Side-chain swaps in a minibinder against Plasmodiophora brassicae profilin

The starting design was a 72-residue helical minibinder, modelled with its second helix lying across profilin from Plasmodiophora brassicae. Every structure and outcome here was predicted by computation, and nothing was measured.

Target sequence: MLPGVVCGAETRVGRALDAAADLRAELSSIAVIDGAQVVAGTVEPSPAEVDSILALFQDRDEAMVNGIAFAGNRFDTHRFYPDAGLVYGRRGDSNSGEGVCVHRVRGADGGGGGRVLLVVFTYALPTLSARAIPLVQKFAQANLVH

Starting binder sequence: MSEELKEFERKLEKVETIMEVDHLLFDLQREQSEELVQKGIKSTEGVDPGNVPAFLSALKKAAQKVIEKLAQ

Backbone model:
């Protein structure tokens, strides 16, 4: 199933996501968050989920304990790499479950006033993190970093 | 590359779940990315981590065989 853009489709980011069919074909879901705002996505995370995702990079112990809540599902946090802007988790059975990743993307100016976006995405077999993450990082580099 | 691939394949022989395969792939990808940064190699238009995609592709093929075995 190819998830369609259902949030922010008319935005620049939403149009870029809509055009990225090869990326969307590899994922179960994806959303782009700017501040407290969902800019675009194939799902729209709730405000509570957005708040939790925004806080995710603040404290490793809290991220590991609380997990990742997205699109109505809770994932256990399995890896926390804040320097790379990546937090990875999984839910469900060890042989058929679903992965989640939150990628923190810094804007082009990079300074203290630099824009920070979060890209949260999920994927299921046959796609694993080694496939999904580079695809999302490439999308973010091409479309979200200015 | 062949030595890192052999080590990865050895670890793959010991995994019991697809989650463990995903963990091995994730961890190796992170280690490779950090090594490139330390060597001053950054993602650019002409010098992508092109060896990294090919390396990951070979690792994914090896992992896919294990995934198929575990799914039975």
């Amino acid at each position: 199933m190819l998830p369609g853009v259902v949030c922010g489709a008319e935005t620049r980011v939403g149009r870029a996501l809509d055009a990225a069919a090869d990326l969307r074909a590899e994922l179960s879901s994806i959303a782009v968050i700017d501040g407290a705002q969902v800019v675009a996505g194939t799902v729209e995370p709730s405000p509570a989920e957005v708040d939790s995702i925004l806080a995710l990079f603040q404290d490793r112990d809290e991220a590991m304990v609380n997990g990742i809540a997205f699109a109505g599902n809770r994932f256990d946090t399995h890896r926390f790499y804040p320097d790379a802007g990546l937090v990875y988790g999984r839910r469900g059975d060890s042989n058929s479950g679903e992965g989640v990743c939150v990628h923190r993307v810094r804007g082009a100016d990079g300074g203290g006033g630099g824009r920070v976006l979060l890209v949260v995405f999920t994927y299921a077999l046959p796609t694993l993190s080694a496939r999904a993450i580079p695809l999302v990082q490439k999308f973010a580099q091409a479309n979200l970093v200015h | 590359m062949s030595e890192e691939l052999k080590e990865f394949e050895r670890k793959l022989e010991k995994v019991e779940t697809i989650m463990e395969v995903d963990h091995l792939l994730f961890d190796l990808q992170r280690e490779q990315s950090e090594e490139l940064v330390q060597k001053g190699i950054k993602s650019t238009e002409g010098v992508d981590p092109g060896n990294v995609p090919a390396f990951l592709s070979a690792l994914k093929k090896a992992a896919q065989k294990v995934i198929e075995k575990l799914a039975q």

At the start of helix 2, binder Ile18 and Met19 made backbone hydrogen bonds to the target loop bearing Ser94 and Asn95. Binder Asp22 formed a salt bridge with target Arg90 and hydrogen bonds to Tyr88 and Ser129. Binder His23, Phe26, Asp27 and Arg30 faced the target's strands, while Leu25 and Gln29 lay against a target helix at Ala130 and Pro134. Each trial was built on, and compared with, the best design so far, called the baseline.

Trial 1 combined I18M, D22A and L25F and ranked far lower. The model could not place the variant reliably. Alanine cannot make Asp22's bonds to target Arg90, Tyr88 and Ser129, a plausible cause, although the other swaps also altered side chains that had touched target Leu125 and Ala130.

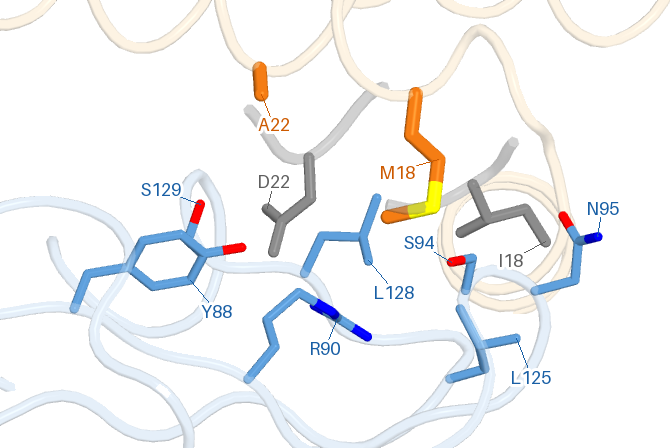
D22A and I18M laid onto the baseline pose near target Tyr88, Arg90, Asn95 and Ser129, with old side chains gray, new ones orange and target residues blue. Here and below, any dashes link polar atoms that lie close in one sampled model; the text goes by what most predictions agree on, which may be fewer bonds.

Trial 2 made E16K, M19A and D22H, and predicted affinity fell sharply. No dependable pose emerged. Binder Glu16 had only grazed target Asn95, but Met19 had rested on target His78, Arg90 and Ser94. Trimming that side chain and removing the negative charge beside Arg90 may both have contributed.

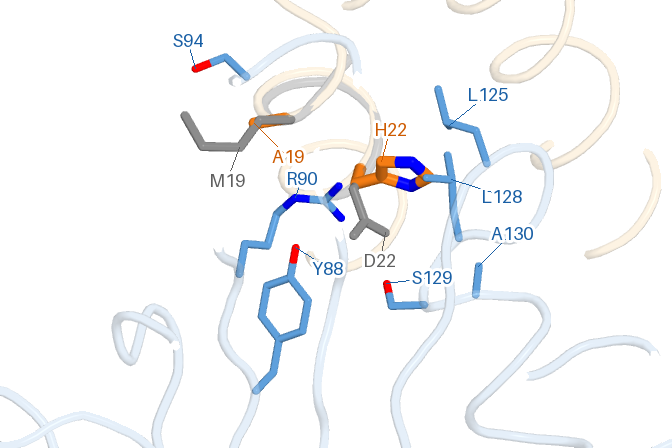
D22H and M19A laid onto the baseline pose near target Tyr88, Arg90, Ser94 and Ser129.

In trial 3, D27E alone was predicted to diminish binding. Binder Asp27 had formed a salt bridge with target Arg79, and the variant's placement was uncertain. Glutamate keeps the charge but adds a methylene, suggesting that reach mattered here.

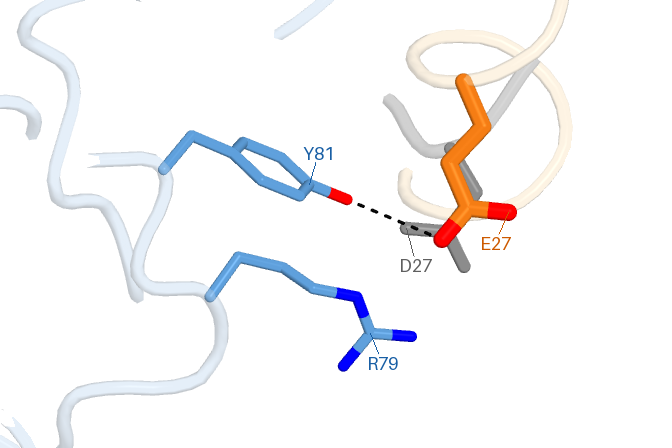
D27E beside target Arg79 and Tyr81.

Trial 4, with H23S, K60W and I67Y, was predicted to bind far more weakly. Serine removed the ring that had lain against target His78, Arg79 and Tyr88. On binder helix 4, Ile67 had touched target Leu128, while Lys60 had no lasting contact. Without a trustworthy pose, the lost ring could not be weighed against the added bulk.

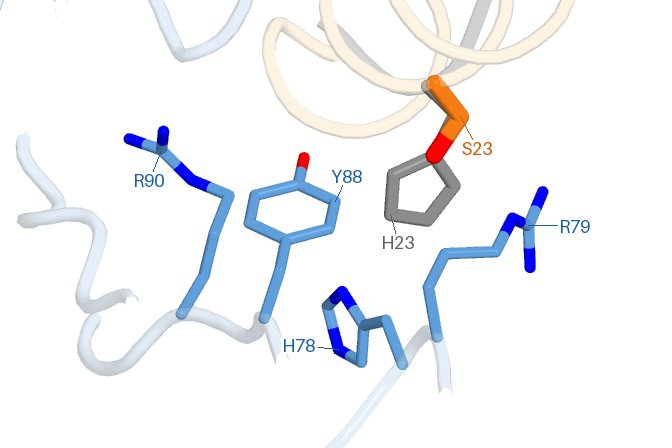
H23S beside target His78, Arg79, Tyr88 and Arg90.

Trial 5 introduced L25F, Q32L and F55Y, ranked far higher and became the baseline. Binder Leu25 had packed against target Ala130, whereas Phe25 only brushed Leu128 and Ala130. Binder Tyr55 came just within reach of target Pro126 and Leu128, and position 32 stayed off the interface. Elsewhere, binder Asp22 traded its hydrogen bond to target Tyr88 for one to the Ala130 backbone, and binder His23 bonded to Tyr88. These modest shifts did not readily explain so large a gain.

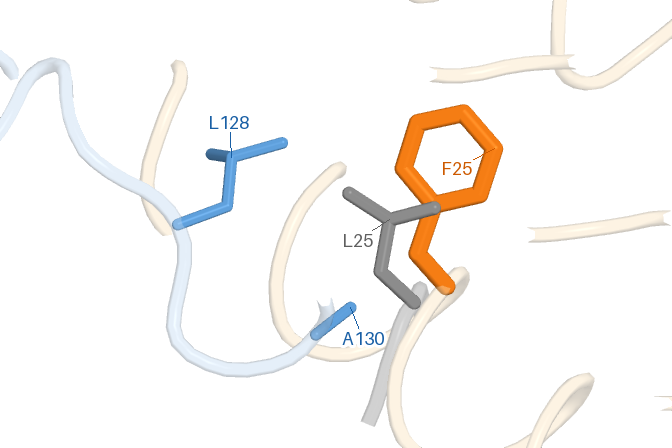
L25F beside target Leu128 and Ala130.

With D27E, Q29E and Y55N in trial 6, predicted affinity fell steeply. The complex was poorly defined. In the baseline, binder Asp27 had bonded to target Arg79 and Tyr81, and binder Gln29 to the backbone of target Ala130. D27E had already been unfavorable alone, and the new charge at 29 or the missing ring at 55 may have added to the cost.

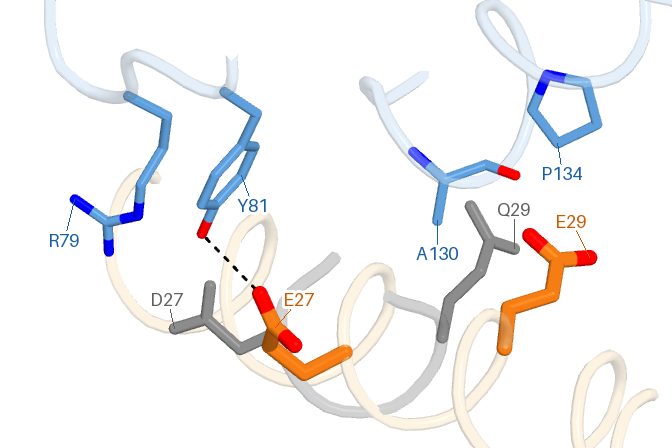
Q29E and D27E beside target Arg79, Tyr81, Ala130 and Pro134.

Trial 7, the single swap F26Y, was predicted to boost binding and was carried forward. The ring kept its contacts with target Tyr81 and Ile133, left Arg79, and picked up Tyr88 and Ala130, while binder His23 lost its bond to Tyr88. The new hydroxyl showed no hydrogen bond to the target, so the benefit may have come from how the ring sat between the target's strands and helix.

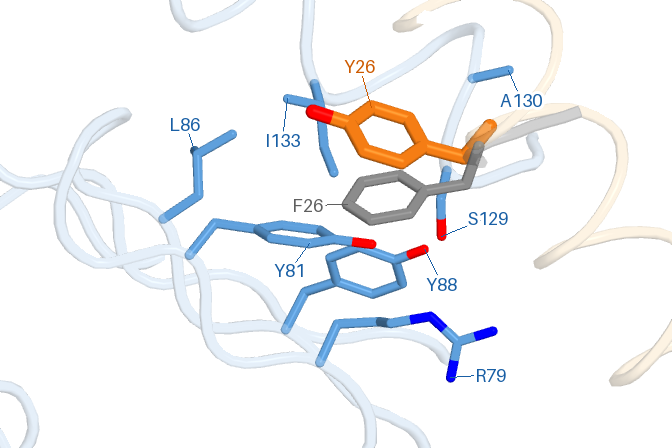
F26Y among target Arg79, Tyr81, Tyr88, Ala130 and Ile133.

Trial 8 made I41V and ranked far lower. From binder helix 3, Ile41 had reached target Leu128 and Ala130, and with valine the model found no convincing placement. Valine is just one carbon smaller, which suggests that this nonpolar spot needed to be filled closely.

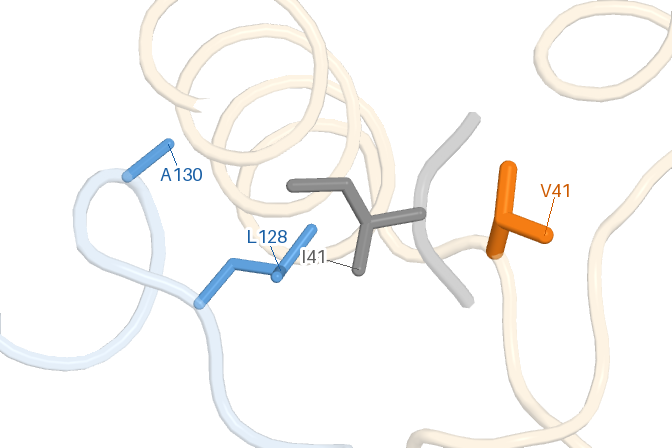
I41V laid onto the baseline pose near target Leu128 and Ala130.

In trial 9, H23Y, Y26F and Y55F were predicted to diminish binding greatly. Binder Tyr23 still bonded to target His78 and now touched Arg90, while binder Asp22 lost its salt bridge to that arginine, perhaps through crowding. Binder Phe26 shifted from target Tyr81 toward Pro134, and binder Phe55 made no lasting contact. Two earlier swaps were being reversed, so the loss could not be assigned to Tyr23 alone.

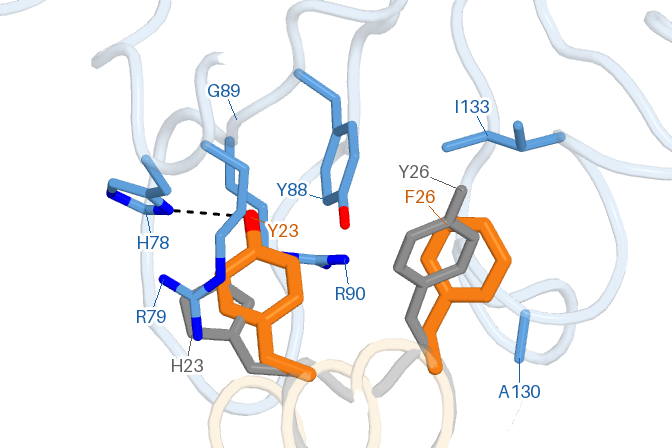
Y26F and H23Y among target His78, Arg79, Tyr88, Arg90 and Ile133.

Trial 10 carried R30M, E34Q and V52Y and was predicted to bind much more weakly. Binder Arg30 had leaned on target Tyr81, binder Glu34 had paired with target Lys138, and binder Val52 had touched target Asn95. Lost charges or added bulk could have been responsible, but the pose was too uncertain to tell.

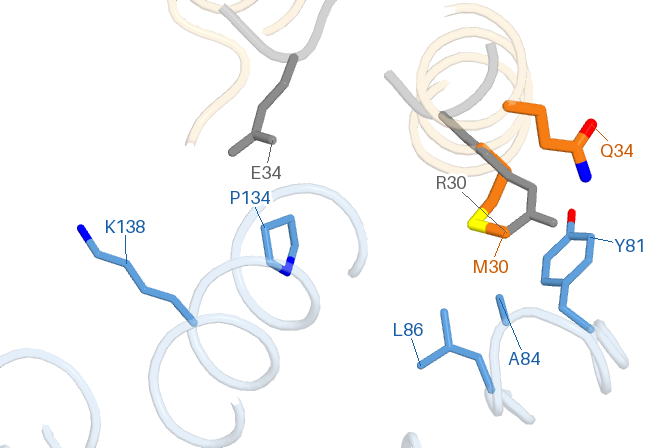
R30M and E34Q near target Tyr81, Pro134 and Lys138.

Trial 11 took H23S by itself, and predicted affinity fell. Binder His23 had hydrogen-bonded to target His78 and Arg79 and packed against Tyr88, whereas serine merely grazed Arg79. A small polar side chain apparently lacked the reach to replace the ring.

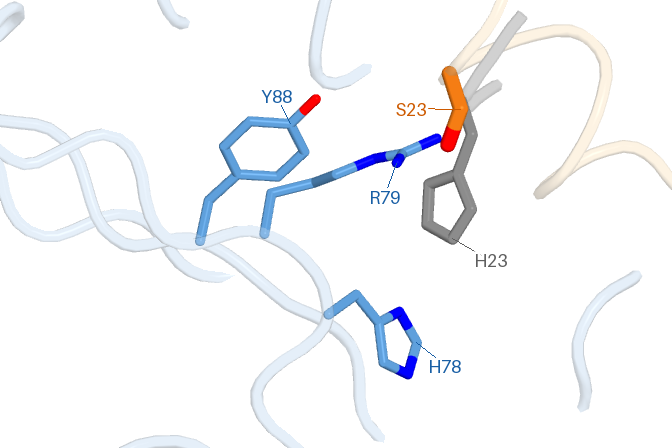
H23S beside target His78, Arg79 and Tyr88.

E16H, D22F and E34W together ranked far lower in trial 12. No reliable complex formed in the model. Aromatic rings had replaced the acids paired with target Arg90 and Lys138. As before, removing binder Asp22 accompanied a large loss, though again alongside other swaps.

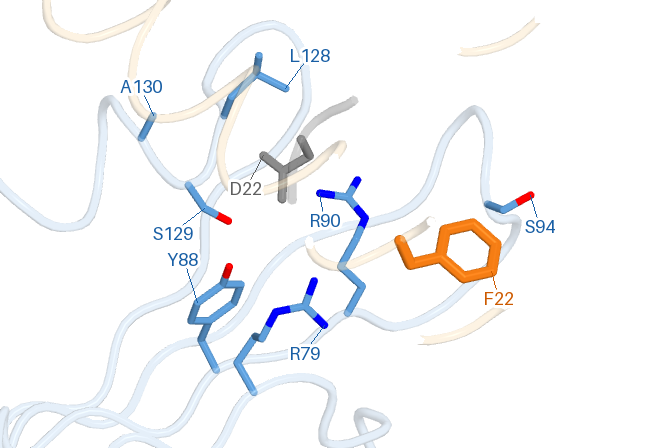
D22F laid onto the baseline pose near target Tyr88, Arg90, Leu128 and Ser129.

Trial 13 isolated V52Y, which was predicted to diminish binding severely. Valine on binder helix 4 had sat against target Asn95, and the variant had no settled pose, possibly because the ring did not fit by that loop. This swap could have been enough to account for trial 10.

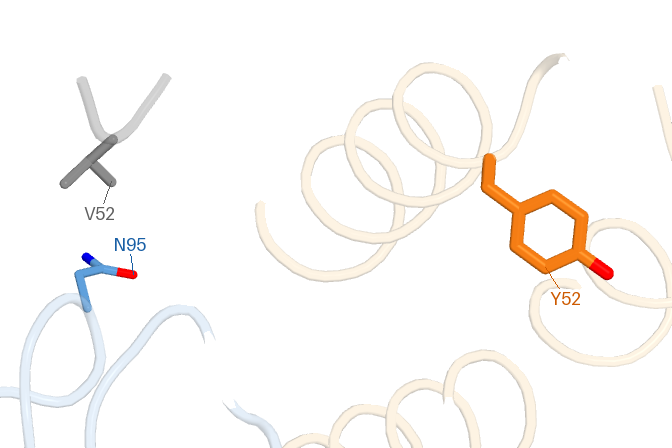
V52Y laid onto the baseline pose near target Asn95.

Trial 14 made I18S, D27A and P49W, and predicted affinity fell a long way. The swaps removed nonpolar bulk from beside target Leu125, deleted the acid bonded to target Arg79 and Tyr81, and enlarged a binder loop residue that had touched target Pro126. Any of these might have mattered, and the new contacts could not be read reliably.

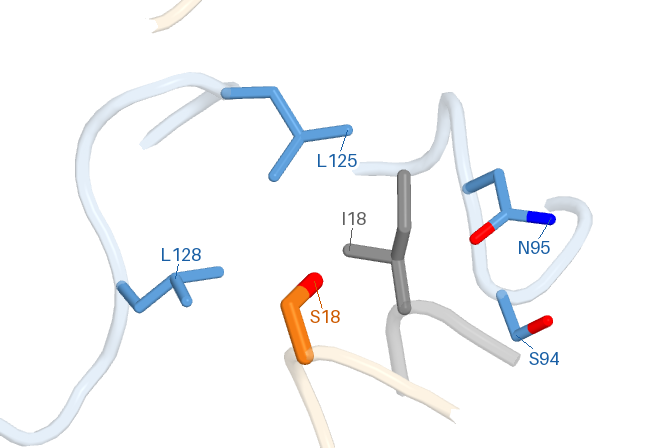
I18S near target Ser94, Asn95, Leu125 and Leu128.

Trial 15, with F25I, R30H and Q38V, ranked lower. Binder His30 preserved the contact with target Tyr81, but binder Ile25 gave up the packing on target Leu128 and only skimmed Ala130. Binder position 38 lost its light contacts, and binder Glu34 lost its salt bridge to target Lys138. Poorer packing and the missing charge pair were both plausible causes.

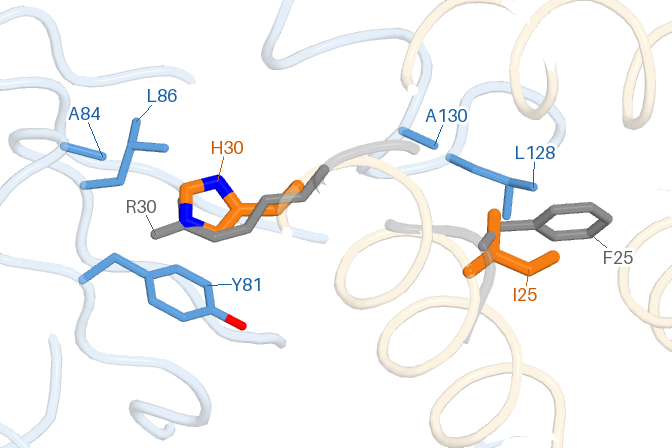
R30H and F25I near target Tyr81, Leu86, Leu128 and Ala130.

In trial 16, M19E, V21I and Q29L gave a design predicted to bind more tightly, and it became the baseline. Binder Glu19 kept methionine's packing and its backbone bond to target Ser94. Its charge may suit nearby target Arg90, though no salt bridge appeared. Binder Leu29 gave up a hydrogen bond to target Ala130 but packed on both Ala130 and Pro134, a nonpolar patch suited to leucine. Binder Ile21 stayed off the interface, and binder Tyr55 gained a bond to the backbone of target Pro126. No single swap could be credited.

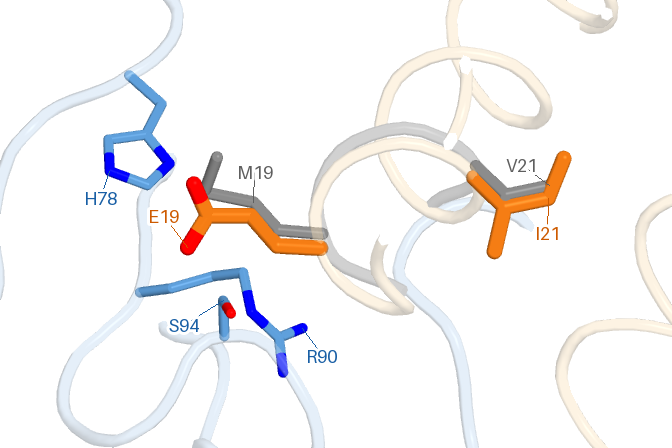
M19E and V21I, shown with target His78, Arg90 and Ser94.

Trial 17 combined E19N, F25Y and Q38K and was predicted to bind far more weakly. Its placement was unreliable. Asparagine shortened and neutralized the side chain by target Arg90, tyrosine added a hydroxyl near target Leu128, and lysine replaced a glutamine bonded to the backbone of target Ala130. Their effects could not be separated.

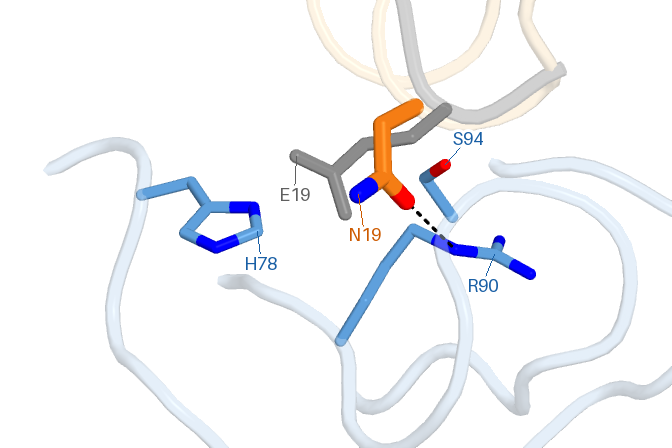
E19N beside target His78, Arg90 and Ser94.

The best design overall came from trial 16. It carried M19E, V21I, L25F, F26Y, Q29L, Q32L and F55Y, had a confidently predicted interface, and ranked far higher than the start.

Final binder sequence: MSEELKEFERKLEKVETIEEIDHLFYDLLRELSEELVQKGIKSTEGVDPGNVPAYLSALKKAAQKVIEKLAQ

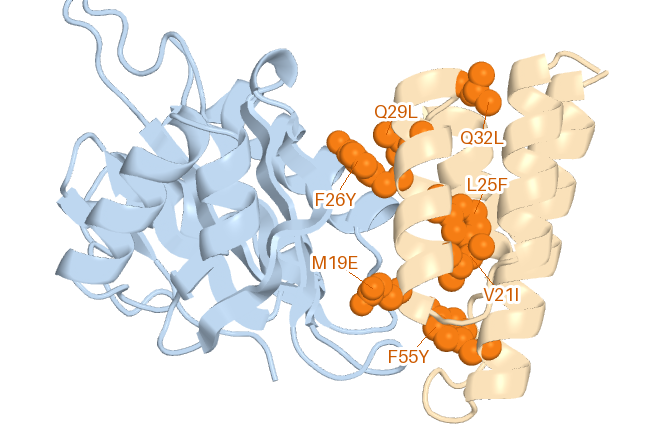
The final complex, with the target pale blue, the binder pale orange and side chains that differ from the start as orange spheres.

The predictions favored an interface carried by binder helix 2. Its polar anchors were Asp22 against target Arg90 and Ser129, His23 against target His78 and Arg79, and the short acid Asp27 against target Arg79 and Tyr81. The backbone at binder positions 18 and 19 held the target's Ser94–Asn95 loop, and tyrosine was preferred to phenylalanine at 26. Around the target stretch from Leu125 to Pro134, the favored binder offered nonpolar or aromatic side chains: Ile41, along with Phe25, Leu29 and Tyr55, the latter three supported only by combined swaps.

On the evidence of single swaps, the predictions disfavored lengthening binder Asp27, shrinking His23 or Ile41, and placing a large ring at 52. Combined swaps also argued, less directly, against replacing Asp22 or losing the pairing of binder Glu34 with target Lys138.